Reshaping a nanobody against a bacterial response regulator

The target is a two-component system response regulator from Actinomycetes, possibly a single domain of the protein.

Target sequence: MEAVSRRAAARATPPPTVVEIGDVRIDIQARQVHAGDELIPLTSKEFDVLAVLAVRHGAAVSRQQLMDEVWGDAYLAISRSLDVHVAQLRAKLRRPGLLTTIRNFGYRLGG

The binder is a 121-residue nanobody, which starts as: QVQLVESGGGSVQAGGSLRLSCAASGVTSSIRFMGWFRQAPGKQREFVAAIFVKDGGTYYADSVKGRFTITRDNAKNTMYLQMDSLKPEDTAVYYCNAMSEDEYPDDGDYWGQGTQVTVSS

Predicted structure:
Amino acid sequence: MEAVSRRAAARATPPPTVVEIGDVRIDIQARQVHAGDELIPLTSKEFDVLAVLAVRHGAAVSRQQLMDEVWGDAYLAISRSLDVHVAQLRAKLRRPGLLTTIRNFGYRLGG
Amino acid sequence: QVQLVESGGGSVQAGGSLRLSCAASGVTSSIRFMGWFRQAPGKQREFVAAIFVKDGGTYYADSVKGRFTITRDNAKNTMYLQMDSLKPEDTAVYYCNAMSEDEYPDDGDYWGQGTQVTVSS
Repeated sequence: MEAVSRRAAARATPPPTVVEIGDVRIDIQARQVHAGDELIPLTSKEFDVLAVLAVRHGAAVSRQQLMDEVWGDAYLAISRSLDVHVAQLRAKLRRPGLLTTIRNFGYRLGG
Repeated sequence: QVQLVESGGGSVQAGGSLRLSCAASGVTSSIRFMGWFRQAPGKQREFVAAIFVKDGGTYYADSVKGRFTITRDNAKNTMYLQMDSLKPEDTAVYYCNAMSEDEYPDDGDYWGQGTQVTVSS
């Protein structure tokens, strides 16, 4: 009862569109990310990966969920693409500990 | 604890070739992939190529497909990047990278110190 009521109330107000972790600011609606004062250019897929993690910051997100939400039905080649995109995000953001590998499961943003 | 040491950088004229090496040492059993990134002055570090330990599969940035080849010698824990048909826009510091799934000290990423590649016209 309460969970359904809270979900209905959350849908009545717009969800937050900005996620901040340390000095990293992720604007989901604008599809922009800043690390400190620097706007970090991302490809569309790099941003999609980051956004899936950002709406669940602090929680582990499975490889399967990331692949489903970002690439949809194209699983076979996508497993390698996911890992490369995470490595690229880490290289661009340069914030150790921001993107965490969860062994045999997936990734987590924040912590 | 993984340590990565690059070698093979240098200067070459456009159209030339270079071969980079990256030797991995330490606790290497949990490395998921090894790869190369590069950073030109004033730009972000960008992905170049990766090779996956489990199946040997490779993945390349569009800008280097057909010109660069990544390989790995499992017995030596050494990865190579053969760079052919080099262009001035390939000028950058090239960094060896490894991503590990075992023990998360921070993000499971390891980086070498970088090796300079300069391509002159």

Numbering runs sequentially along each chain, without an antibody scheme. The target's site includes a helical face bearing Arg80, Asp83, Val84, Ala87, Gln88, Arg90 and Ala91, along with Arg63 and a stretch of strand and loop from Pro96 to Asn104.

All structures and binding effects here are computed, not measured. Each mutant is made from the working design, the best so far.

The binder's Tyr59, in CDR2, rests against target Ser81 and Val84. Is Tyr59 to Phe predicted to strengthen the binder's hold?

Result: No, predicted binding gets weaker, and Tyr59 stays. The mutant has no reliable modelled placement. Since only a hydroxyl is removed, this position may prefer a polar tip.

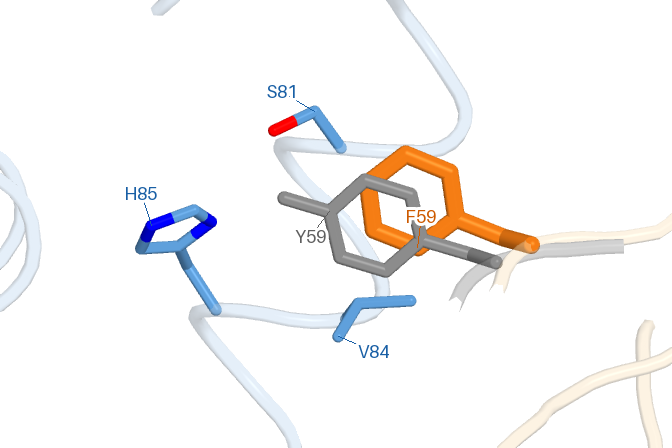
Tyr59 to Phe, with the old side chain gray, the new one orange, and target Ser81, Val84 and His85 blue. The close-ups each come from a single predicted structure, whose polar contacts are dashed; the description keeps to bonds found in a majority of the models.

The binder's Ala50, in CDR2, just grazes target Val84. Should Ala50 to Val be expected to strengthen or weaken the complex?

Result: It weakens the modelled complex and is dropped. No clear binding arrangement emerges; perhaps there is too little room for a branched side chain.

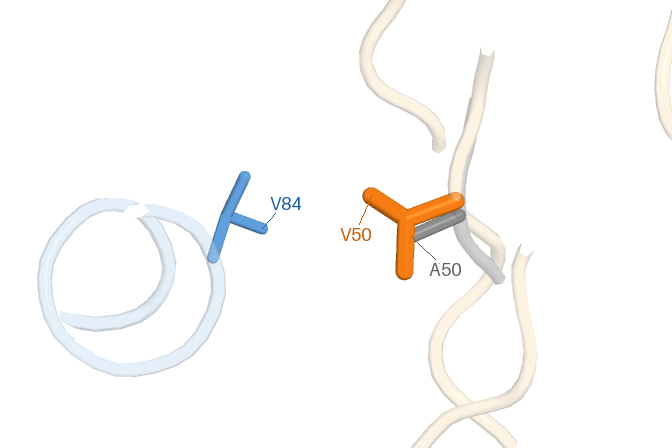
Ala50 to Val, beside target Val84.

In CDR3, the binder's Asp107 lies against target Arg90 in a salt bridge and makes backbone hydrogen bonds to Arg90 and Thr101. Is Asp107 to Leu worth synthesizing for tighter binding?

Result: Probably not; predicted binding looks unchanged, so Asp107 stays. Leucine finds no lasting contact, and binder Arg32 and Phe33 lose their packing with target Asp83 and Ala87, respectively. A new salt bridge from binder Glu103 to target Arg103 may compensate.

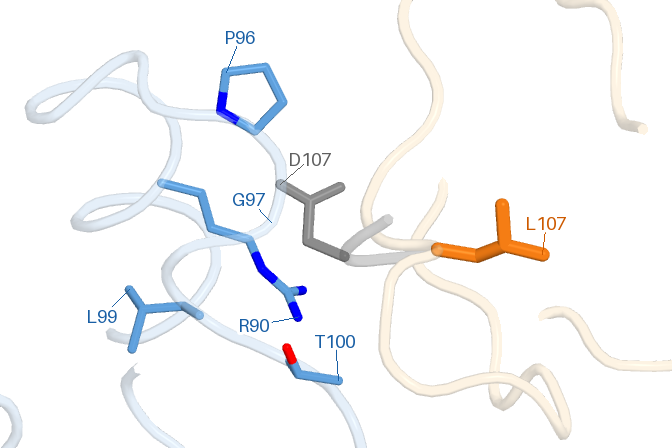
Asp107 to Leu, with target Arg90, Pro96, Gly97, Leu99 and Thr100.

The binder's Phe52, in CDR2, covers target Arg80, Asp83 and Val84, while its Asp102, in CDR3, brushes target Arg103. Do Phe52 to Val and Asp102 to Trp together strengthen the modelled hold?

Result: No, binding is predicted to weaken, and neither is kept. The mutant cannot be placed with confidence, and either the lost ring or the added bulk could be responsible.

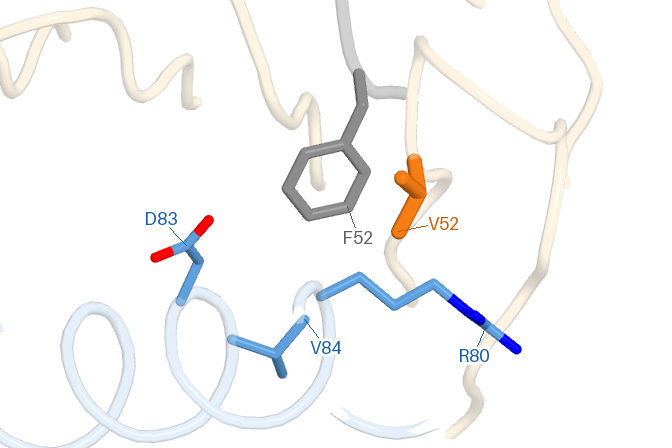
Phe52 to Val, with target Arg80, Asp83 and Val84.

The binder's Phe33, in CDR1, sits against target Asp83 and Ala87. Does Phe33 to Arg strengthen or weaken the computed complex?

Result: It is predicted to weaken it, so Phe33 stays. The mutant's placement is uncertain. Although arginine could in principle pair with target Asp83, nonpolar packing seems to matter more here.

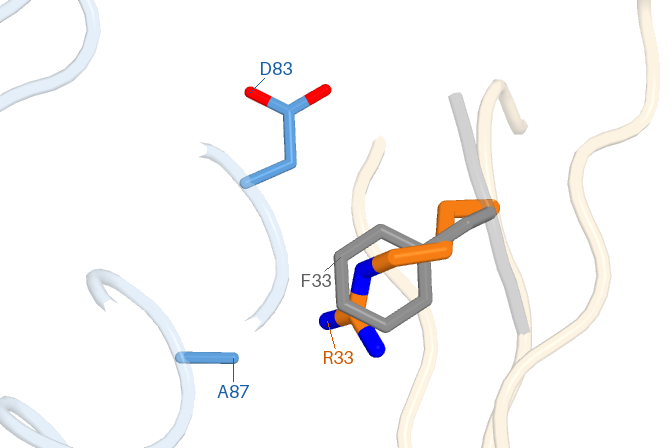
Phe33 to Arg, laid onto the earlier design's pose, with target Asp83 and Ala87.

The binder's Glu101, in CDR3, forms a salt bridge with target Arg63. Is Glu101 to Asp worth making for a tighter complex?

Result: No, it is predicted to bind worse and is set aside. No dependable structure results, but aspartate, one carbon shorter, may hold the same charge too far from its partner.

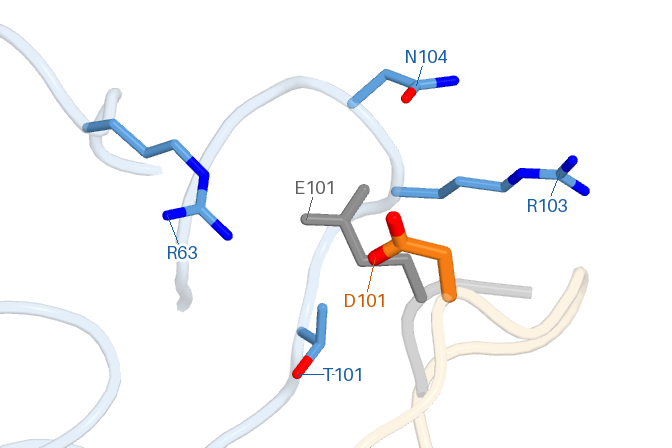
Glu101 to Asp, with target Arg63, Thr101, Arg103 and Asn104.

The binder's Phe33 still lies on target Asp83 and Ala87. Is Phe33 to Asp expected to tighten the binder's grip?

Result: No, computed binding gets weaker, and Phe33 remains. Again the binder has no clear placement. Repulsion from target Asp83 may contribute, but a loss with either charge points to the missing ring.

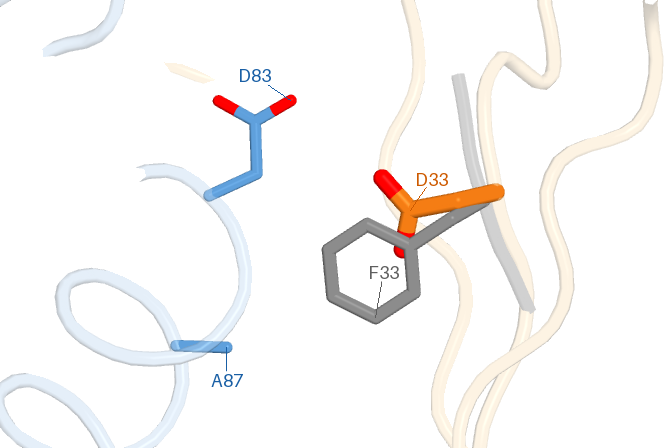
Phe33 to Asp, laid onto the earlier design's pose, with target Asp83 and Ala87.

The binder's Arg32, in CDR1, touches target Asp83 in a salt bridge and also lies against the like-charged target Arg63. Does Arg32 to Phe strengthen or weaken the modelled complex?

Result: It is predicted to strengthen it, and Phe32 enters the working design. The ring rests on target Asp83 and Thr101. Binder Phe33 gains contact with target Val84, and binder Met99 trades target Val86 for Asp83 and Arg90. Relieving repulsion while keeping a large packing surface probably outweighs the lost salt bridge.

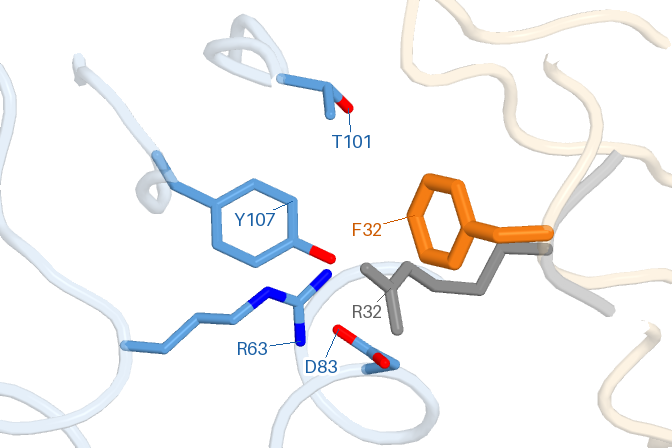
Arg32 to Phe, with target Arg63, Asp83, Thr101 and Tyr107.

The binder's Phe52 now contacts target Arg80 and Asp83, while its Asp107 touches target Gly97 and hydrogen bonds with Arg90, Gly97 and Thr101. Is a mutant combining Phe52 to His and Asp107 to Asn worth synthesizing for tighter binding?

Result: No, it is expected to bind worse, and both are dropped. Histidine still meets target Arg80 but exchanges packing on Asp83 for a hydrogen bond. Asparagine loses the hydrogen bond to target Gly97's backbone and adds contact with Thr100. The earlier tolerance of leucine at binder position 107 casts suspicion on histidine, though the replacements are not separated.

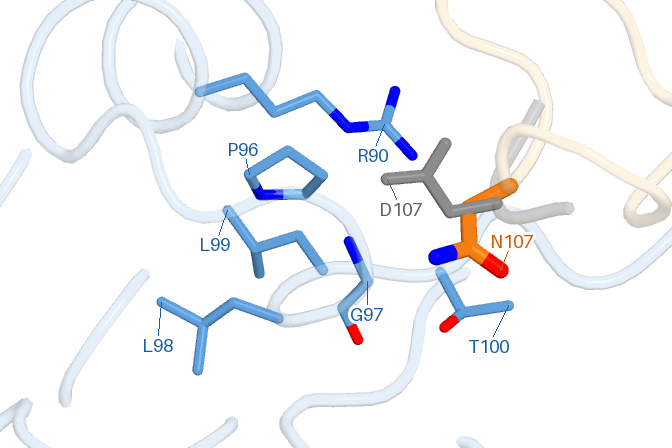
Asp107 to Asn, with target Arg90 and Pro96 through Thr100.

The binder's Phe52 thus remains against target Arg80 and Asp83. Does Phe52 to Arg alone strengthen the predicted hold?

Result: No, predicted binding gets far weaker, and Phe52 stays. No trustworthy placement is found. Repulsion from target Arg80 is plausible, and all the mutants at this position are consistent with a preference for a nonpolar ring.

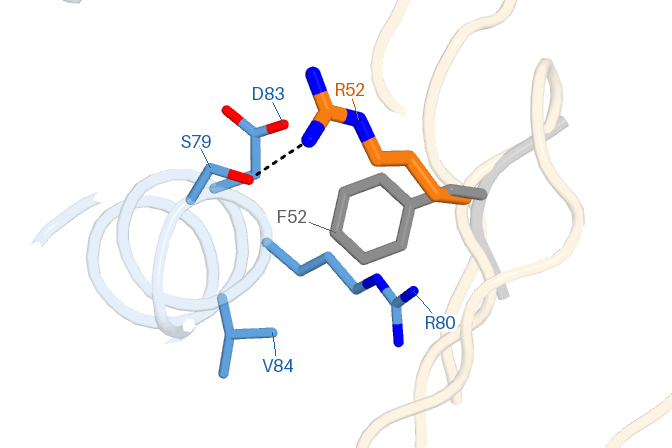
Phe52 to Arg, with target Ser79, Arg80, Asp83 and Val84.

The binder's Phe32 leans on target Asp83 and Thr101. Is Phe32 to Asn expected to strengthen or weaken the complex?

Result: It greatly weakens the computed complex and is discarded. The binding arrangement becomes uncertain. Asparagine is also neutral, so phenylalanine's advantage probably involves its broad nonpolar surface as well as its lack of charge.

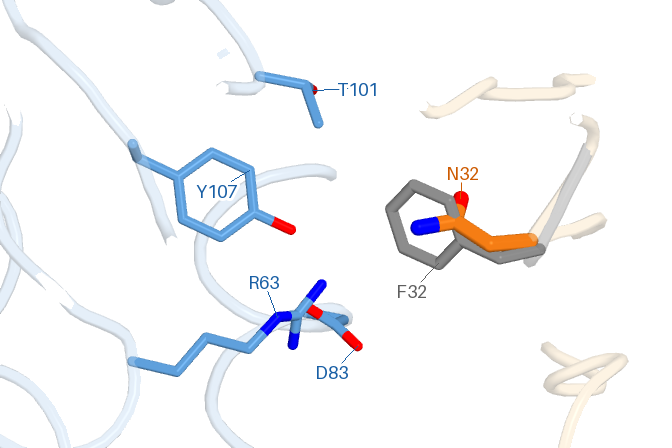
Phe32 to Asn, laid onto the earlier design's pose, with target Arg63, Asp83, Thr101 and Tyr107.

The binder's Asp55, in CDR2, makes a salt bridge with target Arg80. Is Asp55 to Tyr worth making if the goal is tighter binding?

Result: No, it is predicted to bind far worse, so Asp55 stays. The mutant cannot be reliably positioned, possibly because a neutral ring cannot replace the charge pair.

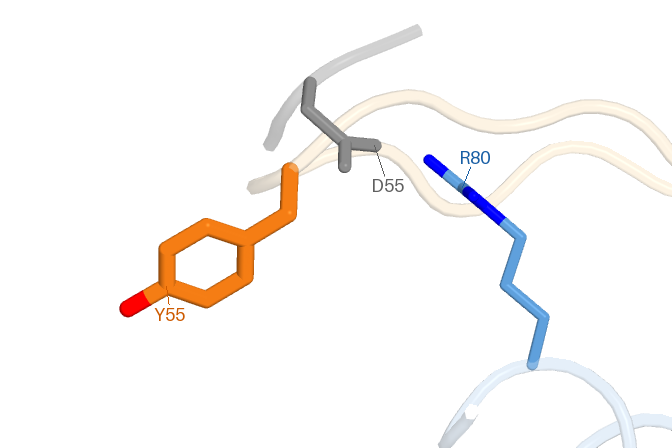
Asp55 to Tyr, laid onto the earlier design's pose, with target Arg80.

The binder's Tyr59 still meets target Ser81 and Val84. Is Tyr59 to Glu predicted to strengthen the binder's hold?

Result: Yes, modelled binding strengthens, and Glu59 is carried forward. It keeps contact with target Val84 and exchanges Ser81 for Arg80. No salt bridge appears, but a negative group near that arginine may help, which fits the polar preference suggested by the phenylalanine mutant.

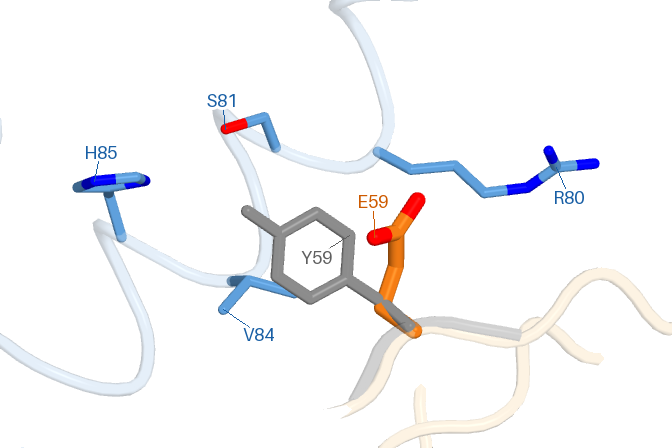
Tyr59 to Glu, with target Arg80, Ser81, Val84 and His85.

The binder's Glu103, in CDR3, only skims target Thr100 through Arg103. Does Glu103 to Asn strengthen or weaken the computed complex?

Result: It is predicted to strengthen it, and Asn103 joins the working design. Asparagine settles against target Thr100 and hydrogen bonds to the backbone of Thr101. The shorter amide seems to suit this strand, enough to offset a lost salt bridge between binder Asp102 and target Arg103.

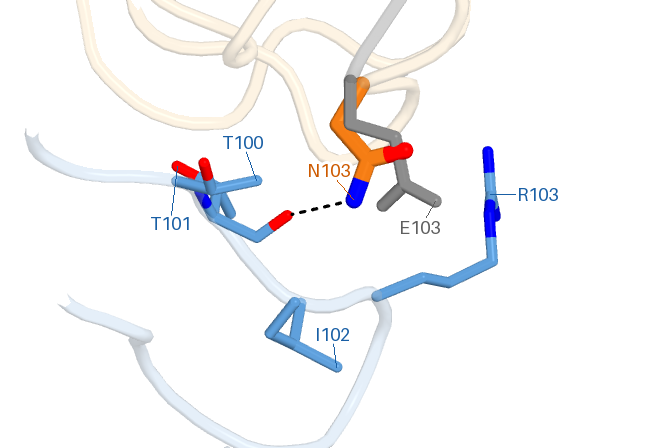
Glu103 to Asn, with target Thr100, Thr101, Ile102 and Arg103.

The binder's Lys54, in CDR2, has no persistent contact with the target. Is Lys54 to Ser worth synthesizing for a tighter grip?

Result: Probably not; computed binding stays about the same, and Lys54 is retained. Serine finds no partner either, which probably explains the indifference.

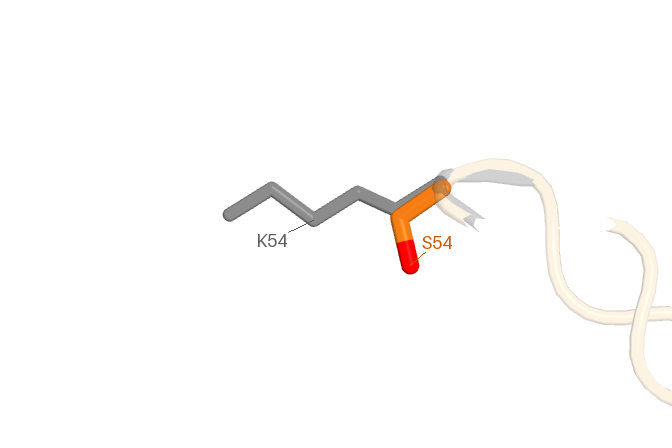
Lys54 to Ser, with no target residue close enough to draw.

In CDR3, the binder's Met99 contacts target Asp83, Ala87 and Arg90, and its Asp109 touches the same arginine. Do Met99 to Glu and Asp109 to Ser together strengthen the modelled hold?

Result: Yes, binding is predicted to strengthen, and both are kept. Glutamate rests on target Ala87 and forms a salt bridge with Arg90, which serine also touches. Binder Glu101 regains its bridge to target Arg63, and binder Phe32 shifts from target Thr101 to Asp83. The pair may position a negative charge better, but neither replacement can be credited alone.

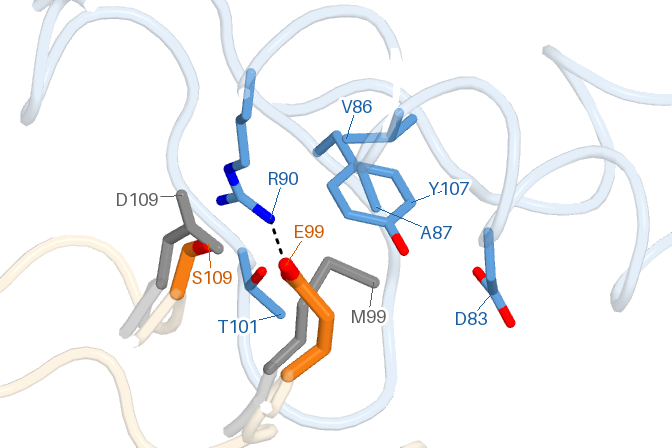
Met99 to Glu and Asp109 to Ser, with target Asp83, Val86, Ala87, Arg90, Thr101 and Tyr107.

The binder's Asp55 continues to pair with target Arg80. Is Asp55 to Trp expected to strengthen or weaken the complex?

Result: It sharply weakens the predicted complex, and Asp55 stays. Tryptophan lies against target Arg80 without a salt bridge, while binder Glu59 loses contact with that arginine and binder Glu99 with target Ala87. As with tyrosine, aromatic bulk seems a poor substitute for a small acid.

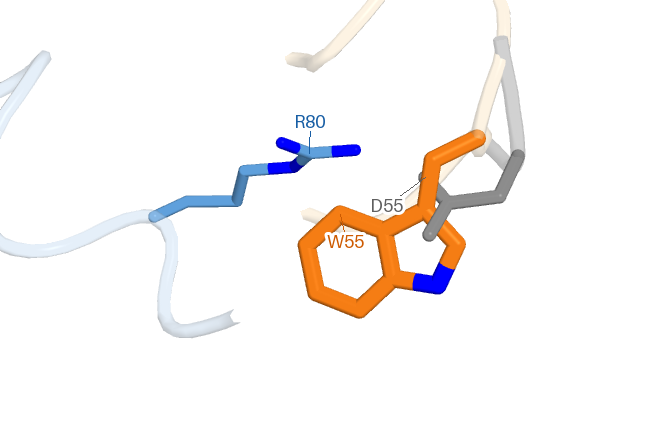
Asp55 to Trp, beside target Arg80.

The best design overall carries Arg32 to Phe, Tyr59 to Glu, Met99 to Glu, Glu103 to Asn and Asp109 to Ser. It is predicted to bind far better than the starting nanobody, with a confidently modelled interface.

Its sequence is: QVQLVESGGGSVQAGGSLRLSCAASGVTSSIFFMGWFRQAPGKQREFVAAIFVKDGGTEYADSVKGRFTITRDNAKNTMYLQMDSLKPEDTAVYYCNAESEDNYPDDGSYWGQGTQVTVSS

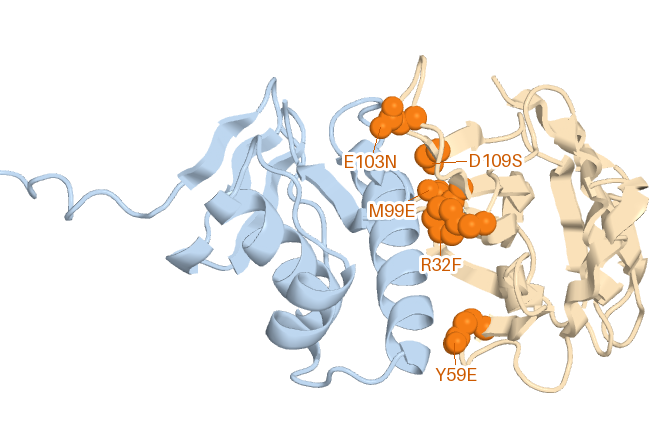
The whole final complex, with the target pale blue, the binder pale orange, and side chains that differ from the start as orange spheres.

The predictions favor a binder that covers the target's helix around Asp83, Val84 and Ala87 with nonpolar rings, supplied by binder Phe32, Phe33 and Phe52. The binder's framework extends this surface, with Phe37, Phe47 and Trp111 along target Val84 to Ala91, although these positions are untested.

Around that core, they favor acids facing the target's arginines: binder Asp55 and Glu59 at target Arg80, binder Glu101 at target Arg63, and binder Glu99, tested only with Ser109, at target Arg90. A short amide at binder position 103 suits the target's strand, while binder positions 54 and 107 tolerate the single replacements tried.

The predictions disfavor charged or smaller polar residues in place of the binder's core rings, aromatics at position 55, a shorter acid at 101, a wholly nonpolar ring at 59 and added bulk at 50.